# Mutations at the interface of a nanobody with a DUF3006 protein

The target was a DUF3006 domain-containing protein from Halobacteria: MPSDGKYTAVVDRFEEDLAVLLLERDGETVDDILLPKPELPESGRHQDAVLYVSVVDGEVRNATYKAEETDQRAERAQSRFDRLSQRPSESETEAGTDSER

The starting binder was a nanobody (VHH): EVQLLESGGGEVQPGGSLRLSCAASGFTDGEYFESWYRQAPGKQREWVSYILPLGGEYYAESVKGRFTISRDNAKNTLYLQMSSLRAEDTAVYYCAKREVGDEDDDEITFKIVWGQGTLVTVKP

Computed backbone of the complex, before any changes:
């Protein structure tokens, strides 16, 4: 159960009507919390939604959907995926490319 | 003035049963998320069970099949029926009512009222 404080939360998944939120601090997952789906803001009722939450006594007191941060994380993940999918050309500039093949 | 008053705690043998009650007063009509929590000595408070306004019931894995949450709207009373009690169930049990305060598509704030707690002791 998370300690009191403010966290960035990411919706990891839904198990039936319960959302599993991963709580982050300093860019690292430090805990998780379960929240019934109706207790999320409507805009944040989806996987990978980023929210700011405040926790007191193990209870979420406020949850705010962060659309820009959600979009930014999705864009960064897509860009990282695109670069990794294109890496064959980077291999060609290594020792393998000196082989005139 | 809104209040939650728990009762029904006490000492019980392993394998025994207790029924906790949480009487609510002073709340306005509305939809409330109602819940039970517990706090063992030296540990953080942990969630035990929710009941949603439409009657959906949810349980922590550690109590599934042993505890049952229910509500009597005519008496404004929430119940927790505990059975097959174990030493690790020893704790102060709290009820809570959680009302949605401010809400829009991007933000929810909750107003939470806690009871004072009732002690359940399962003898070793």
């Amino acid at each position: 159960m998370p300690s009191d404080g403010k966290y960035t939360a990411v919706v990891d998944r839904f198990e039936e009507d319960l959302a599993v939120l991963l709580l982050e601090r300093d860019g690292e997952t430090v805990d998780d919390i379960l929240l019934p789906k109706p207790e999320l803001p409507e805009s944040g009722r989806h996987q990978d939604a980023v929210l700011y939450v405040s926790v007191v006594d193990g209870e979420v007191r406020n949850a705010t959907y962060k659309a820009e941060e959600t979009d930014q994380r999705a864009e960064r993940a897509q860009s990282r995926f695109d670069r990794l999918s294109q890496r064959p050309s980077e291999s060609e500039t290594e020792a393998g490319t000196d082989s005139e093949r | 003035e809104v209040q939650l008053l728990e009762s029904g705690g006490g000492e019980v043998q392993p394998g025994g049963s207790l029924r906790l009650s949480c009487a609510a007063s002073g709340f306005t009509d509305g939809e409330y998320f109602e819940s039970w929590y517990r706090q063992a000595p030296g540990k953080q408070r942990e969630w035990v069970s929710y009941i949603l306004p439409l009657g959906g019931e949810y349980y922590a894995e550690s109590v599934k099949g042993r505890f049952t949450i229910s509500r009597d709207n005519a008496k404004n009373t929430l119940y927790l029926q505990m059975s097959s009690l174990r030493a690790e169930d020893t704790a102060v049990y709290y009820c809570a009512k959680r009302e949605v305060g401010d809400e829009d598509d991007d933000e929810i704030t909750f107003k939470i009222v806690w009871g004072q707690g009732t002690l359940v002791t399962v003898k070793p």

Residues are numbered sequentially along each chain, not by an antibody scheme. All structures were computer models, and all effects on binding were predicted from them rather than measured.

The site on the target comprised a strand from Glu59 to Tyr65, a helix and loop region from Pro36 to Ser43, and a patch around Asp17. In the starting model, the binder's CDR3 ran alongside the strand, with Asp106, Ile108 and Phe110 making backbone hydrogen bonds to target Tyr65, Ala63 and Arg61, respectively. CDR1 lay against the helix, and CDR2 reached target Pro36 and Asp17. Each variant was built on the best design so far, the incumbent, and compared with it.

## CDR3 along the target strand

Relative to the starting design, E103D+D104L+I108N in CDR3 was predicted to strongly disfavor complex formation, and it was discarded. Binder Glu103 and Asp104 had only grazed the target, whereas Ile108 had rested against target Glu39 and Pro41. The variant could not be placed reliably, so its contacts were unknown. A polar amide may suit the proline surface poorly, but the three mutations were not separated.

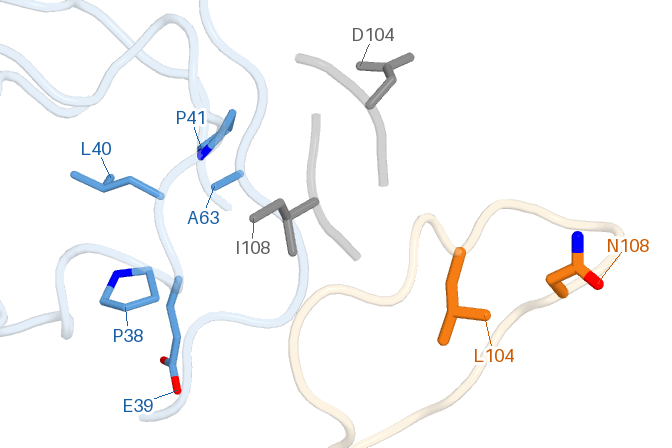
I108N and D104L laid onto the earlier pose near target Glu39, Pro41 and Ala63, with old side chains gray, new ones orange and target residues blue. Dashes in these pictures mark polar contacts in a single prediction; the discussion ignores those that don't recur across predictions.

The binder bearing F110L+I112T in CDR3 was predicted to engage the target more tightly, and it became the incumbent. Leu110 kept the backbone bond to target Arg61 and the packing against Glu39 and Val60, though not the ring's packing against Arg61. Ile112 had leaned on target Glu59 and Arg61, while Thr112 only brushed Glu59. Elsewhere, binder Ile108 gained a backbone hydrogen bond to target Asn62, and framework Tyr37 lost contact with target Glu59. Smaller side chains may have let CDR3 settle better along the strand, although neither mutation could be credited alone.

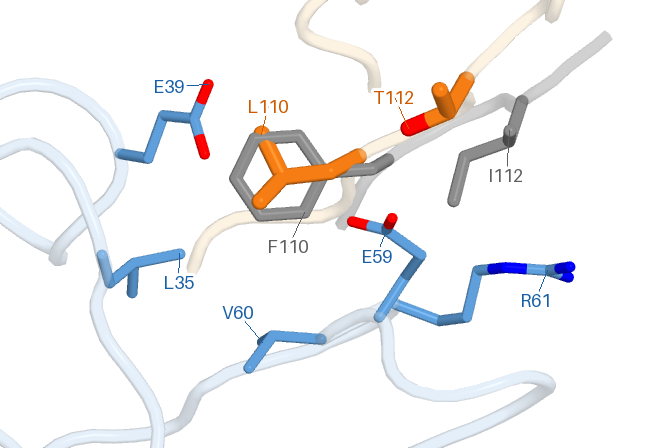
F110L and I112T beside target Glu39, Glu59, Val60 and Arg61.

The D106Y+I108P variant suffered a large loss of predicted affinity and was dropped. Binder Asp106 had hydrogen-bonded to target Ser43, and both original CDR3 residues had paired with the backbone of the target strand. No dependable pose emerged. Proline has no backbone amide hydrogen, so it plausibly interrupted the pairing with target Ala63, and the bulky tyrosine may have added to the cost.

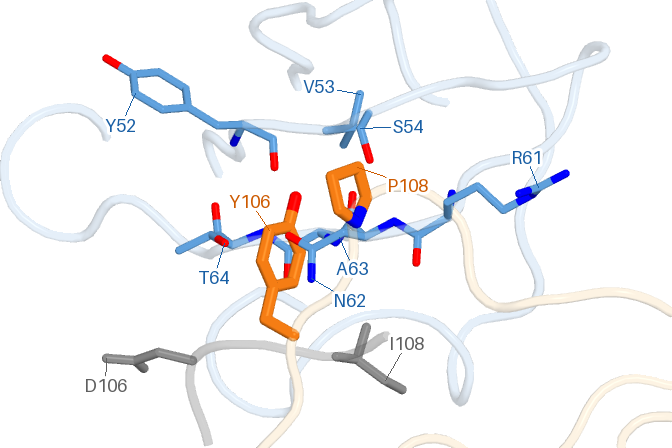
D106Y and I108P laid onto the earlier pose near target Tyr52 to Ser54 and Arg61 to Thr64.

The D106H variant was predicted to engage the target less strongly than the incumbent did, so Asp106 stayed. Histidine preserved the hydrogen bond to target Ser43 and the backbone pairing and packing with Tyr65, and it added packing against Ser43. These contacts did not explain the decline, which may reflect a preference for aspartate's small size or negative charge.

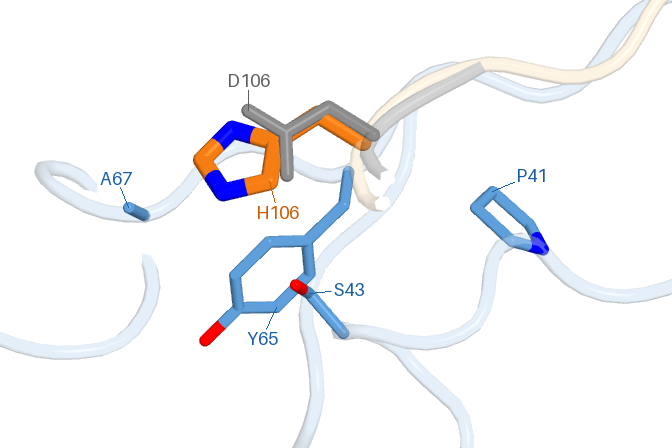
D106H beside target Pro41, Ser43 and Tyr65.

Relative to the incumbent, I108V was predicted to favor complex formation, and it was carried forward. Ile108 had contacted target Glu39, Leu40, Pro41 and Ala63. Valine, one carbon smaller, packed only against Pro41 in this model but kept the backbone bonds to target Asn62 and Ala63. Binder Phe33 also gained contact with target Pro36. Valine remains nonpolar and β-branched, which suits a strand, so the gain probably came from an easier fit in a confined space.

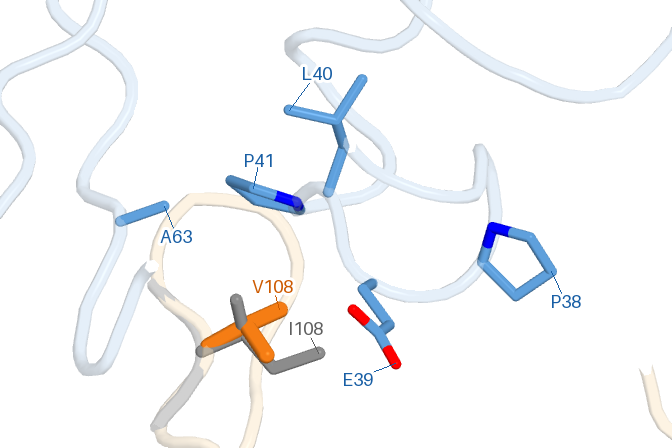
I108V beside target Glu39, Leu40, Pro41 and Ala63.

## Around the target helix and its neighboring loops

The binder bearing F33R+Y50F+L110Y was predicted to engage the target about as tightly as the incumbent, which was retained. In CDR1, Arg33 gave up packing against target Pro36 and Pro38 and formed salt bridges with Glu39 and Glu59. In CDR2, Phe50 touched target Leu18 and Pro36 as tyrosine had. In CDR3, Tyr110 kept the strand pairing, exchanged packing against target Val60 for Arg61, and hydrogen-bonded to the Glu39 backbone. Binder Arg98 also bonded to the target Val60 backbone. The new polar contacts may have merely offset the lost nonpolar packing.

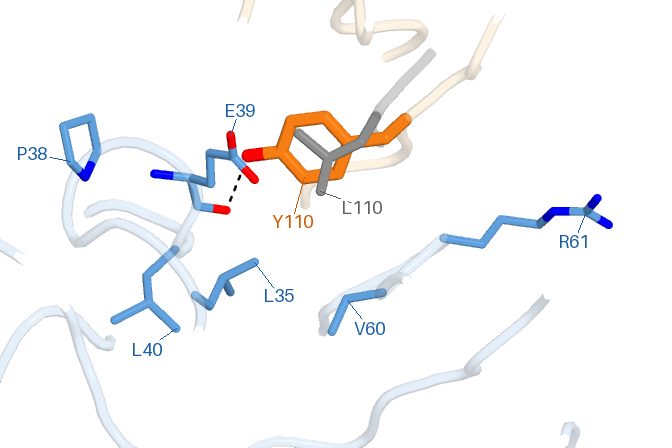
L110Y beside target Glu39, Val60 and Arg61.

The F33H+R98L+V108Y variant lost much of its predicted affinity and was rejected. In the incumbent, Phe33 had covered target Pro36, Pro38 and Glu39, Arg98 in CDR3 had formed salt bridges with target Glu39 and Glu59, and Val108 had sat against target Pro41. The variant's binding geometry was uncertain. Crowding by tyrosine at 108 would fit the earlier preference for valine over isoleucine, but the other mutations could also have contributed.

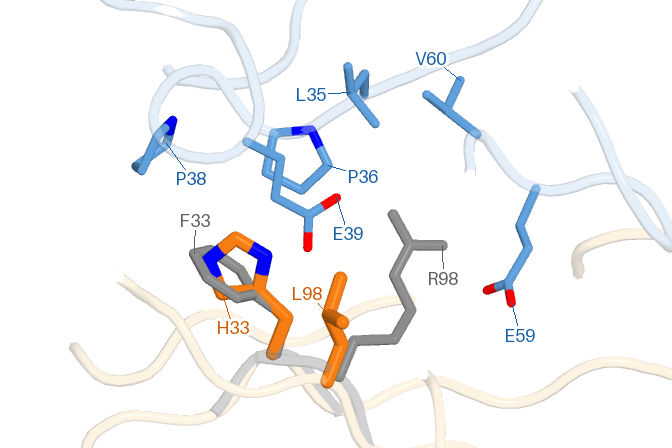
F33H and R98L laid onto the earlier pose near target Pro36, Pro38, Glu39 and Glu59.

The R98T+D105E+T109D variant, altered only in CDR3, was predicted to engage the target more strongly and became the incumbent. Thr98 gave up arginine's salt bridges and only skimmed target Glu39. Glu105 kept the backbone bonds to target Glu42 and Ser43 without aspartate's close approach to the like charge of Glu42. Asp109 hydrogen-bonded to target Asn62, as threonine had.

The pose also shifted. Binder Tyr50 left target Leu18 to pack against Pro38 and bond to the Asp17 backbone, and binder Tyr58 came to rest on Asp17. Binder Trp47 and Leu52 lost contact with target Leu34 and Pro36, respectively. Reduced repulsion or the reseating of CDR2 could account for the gain, but no single mutation was isolated.

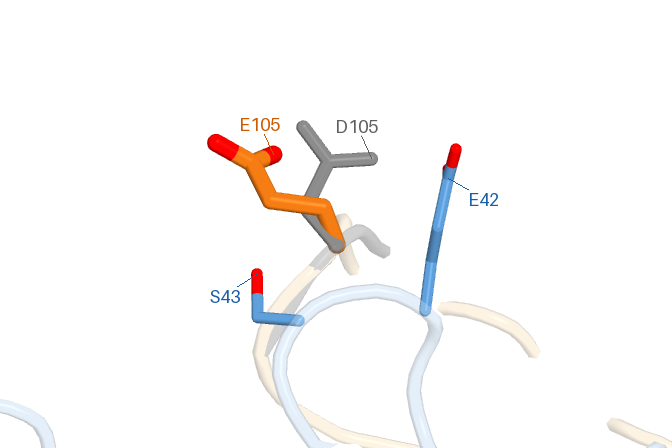
D105E beside target Glu42 and Ser43.

## The CDR2 flank and the CDR3 surface

Relative to the incumbent, Y58L+D109N was predicted to disfavor complex formation by a wide margin, and it was not kept. In CDR2, Leu58 retained tyrosine's contact with target Asp17 and added Leu18. In CDR3, Asn109 still hydrogen-bonded to target Asn62. The contacts offered no explanation, leaving the loss of the aromatic ring and of the negative charge as candidates.

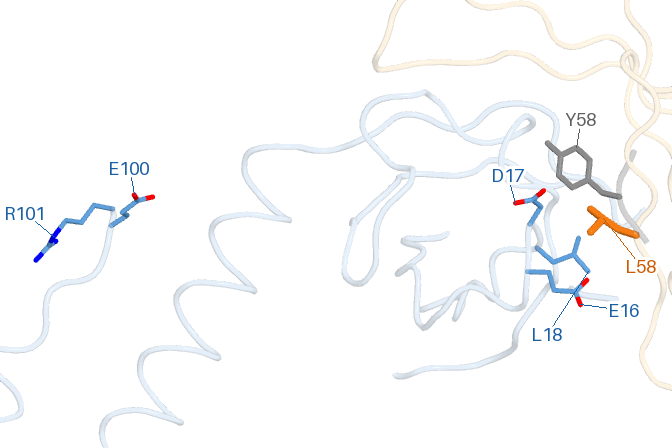
Y58L beside target Glu16, Asp17 and Leu18.

The binder bearing T98S+D106K+V108I in CDR3 was predicted to engage the target far less tightly and was set aside. It had no well-defined pose. Binder Thr98 had made little contact, but lysine reversed the charge of the residue bonded to target Ser43, and isoleucine restored the extra bulk beside target Pro41. The single mutations at 106 and 108 made these two changes plausible causes, without excluding a role for serine.

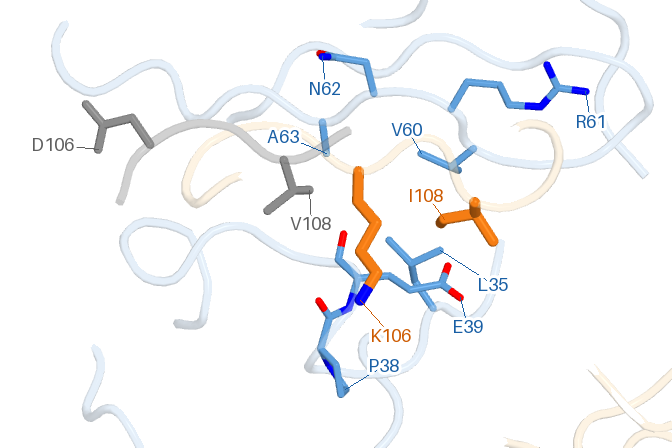
V108I and D106K laid onto the earlier pose near target Pro38, Glu39 and Val60 to Ala63.

The F33N+T98Y+L110W variant showed a steep fall in predicted affinity, and the incumbent stood. Binder Phe33 had packed against target Pro36, Pro38 and Glu39, Thr98 had lain at the edge of Glu39, and Leu110 had contacted target Glu39, Val60 and Arg61. New contacts could not be assigned with confidence. Asparagine may have covered the prolines poorly, while two large rings may have crowded the space around target Glu39.

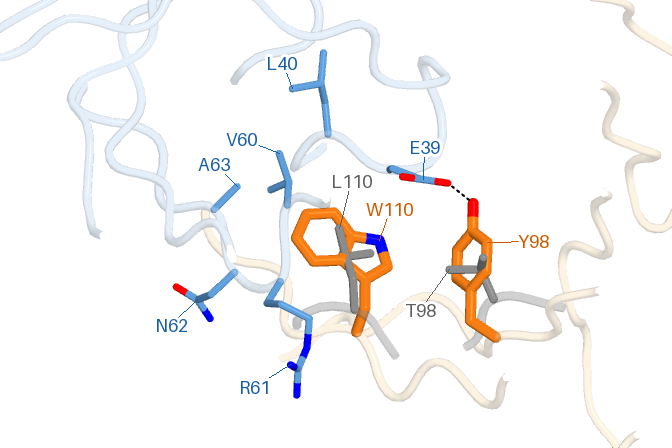
L110W and T98Y beside target Glu39, Val60 and Arg61.

## CDR1, CDR2 and the contact with target Asn62

The F33V+L54S+E107T variant was predicted to engage the target less strongly than the incumbent did and was not adopted. In CDR1, Val33 still reached target Pro36 and Glu39 but no longer Pro38. Position 54 in CDR2 made no consistent contact as either residue. In CDR3, Thr107 lost glutamate's hydrogen bond to target Asn62. Packing by binder Trp47, Tyr50 and Leu52 rearranged, and framework Glu61 lost a backbone hydrogen bond to target Glu16. Either the thinner cover of the helix or the missing hydrogen bonds could have been responsible.

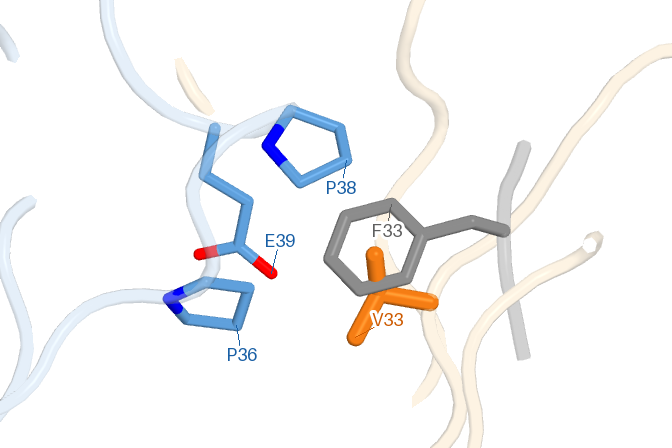
F33V beside target Pro36, Pro38 and Glu39.

Relative to the incumbent, E107T alone was predicted to strongly disfavor complex formation, so Glu107 remained. The hydrogen bond to target Asn62 gave way to faint contacts with Pro41, Asn62, Ala63 and Thr64, and binder Glu61 again lost its bond to target Glu16. Threonine was probably too short to replace the carboxylate as a partner for Asn62. The milder loss in the preceding variant suggested that F33V, L54S or both had partly compensated.

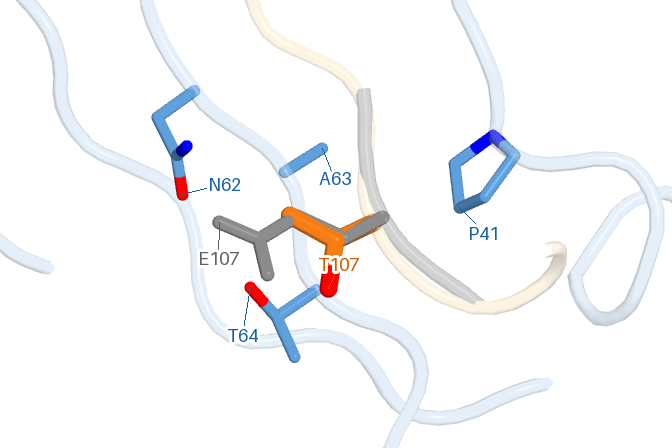
E107T beside target Pro41, Asn62, Ala63 and Thr64.

The binder bearing Y58L+E107T was predicted to engage the target far less tightly than the incumbent and was discarded. Binder Leu58 extended its contact from target Asp17 to Glu16 and Leu18, and framework Arg45 gained a salt bridge with target Glu59. However, Thr107 again lacked the bond to target Asn62, and binder Tyr50 left target Pro38. Binder Glu61 lost both its bond and its like-charge approach to target Glu16. Because E107T was so costly alone, the contribution of Y58L remained unclear.

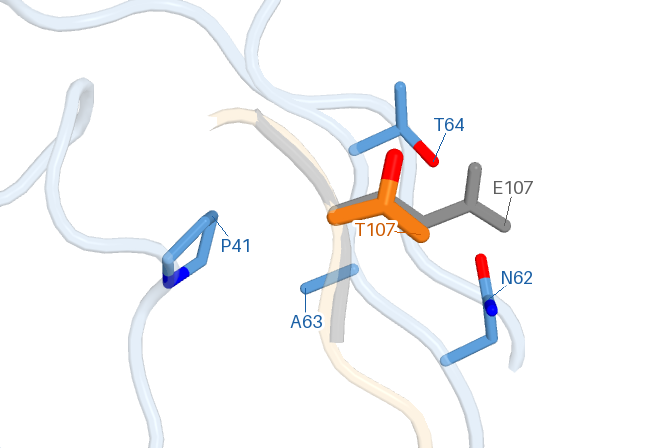
E107T, in the Y58L+E107T variant, beside target Pro41 and Asn62 to Thr64.

## The loop bases and the center of CDR3

The T98I variant lost a great deal of predicted affinity, and Thr98 was kept at the base of CDR3. Both side chains made only glancing contact with target Glu39. Farther away, binder Lys64 gained a salt bridge with target Glu16, while binder Glu61 lost its backbone bond to that residue. The local contacts did not explain so large an effect, though isoleucine may have altered how the loop sat on the nanobody.

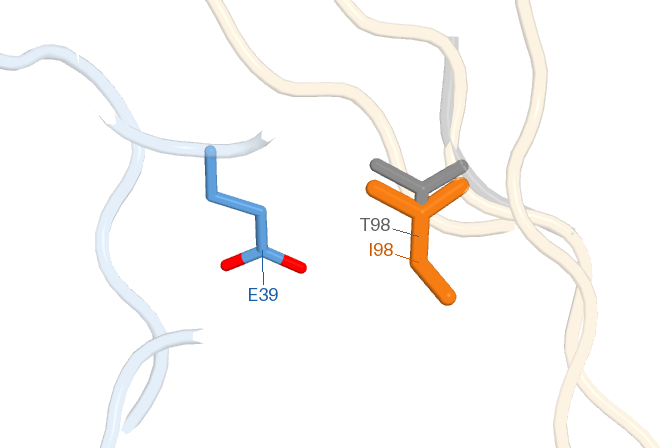
T98I beside target Glu39.

The Y59L+V108T variant was predicted to engage the target much less strongly than the incumbent did and was rejected. Tyr59 in CDR2 had only brushed target Glu16 and Asp17, whereas the incumbent's Val108 had nestled against target Leu40, Pro41 and Ala63. No reliable complex was obtained. Threonine resembles valine in shape but would bring a hydroxyl into this nonpolar contact. That was a plausible cause, although Tyr59 may also have supported the binder's own fold.

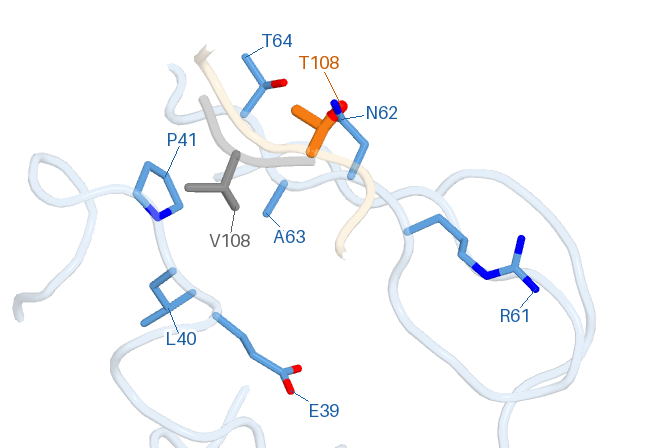
V108T laid onto the earlier pose near target Leu40, Pro41, Asn62 and Ala63.

## The whole interface

The best design carried R98T+D105E+I108V+T109D+F110L+I112T: EVQLLESGGGEVQPGGSLRLSCAASGFTDGEYFESWYRQAPGKQREWVSYILPLGGEYYAESVKGRFTISRDNAKNTLYLQMSSLRAEDTAVYYCAKTEVGDEDEDEVDLKTVWGQGTLVTVKP

All of its mutations lay in CDR3. It was predicted to bind far better than the starting design, and its interface was modelled with moderate confidence.

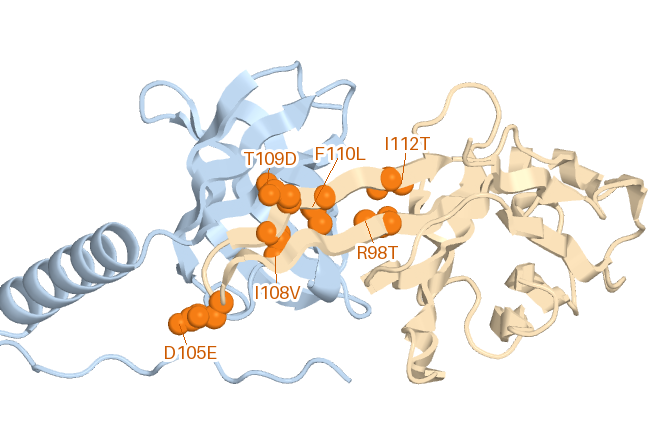
The final complex, with the target pale blue, the binder pale orange and side chains that differ from the start as orange spheres.

The predictions favored a binder whose CDR3 paired with the target strand through the backbone of positions 106, 108 and 110. Single mutations gave the clearest guidance: aspartate over histidine at 106, glutamate over threonine at 107 for reaching target Asn62, compact valine over isoleucine at 108, and threonine over isoleucine at 98. Glu105, Asp109, Leu110 and Thr112 were supported only in combinations. Outside CDR3, the favored design kept aromatic Phe33 and Tyr50 over target Pro36 and Pro38, and Tyr58 against target Asp17, although none was tested alone.

The predictions disfavored combinations that put a polar residue, proline or a large ring at binder position 108, lysine or tyrosine at 106, or leucine at 58. Although the site was acidic, no variant that added salt bridges to it came out ahead. They instead favored intact backbone pairing, with modest nonpolar side chains at binder positions 108 and 110 and hydrogen-bond partners for target Ser43 and Asn62.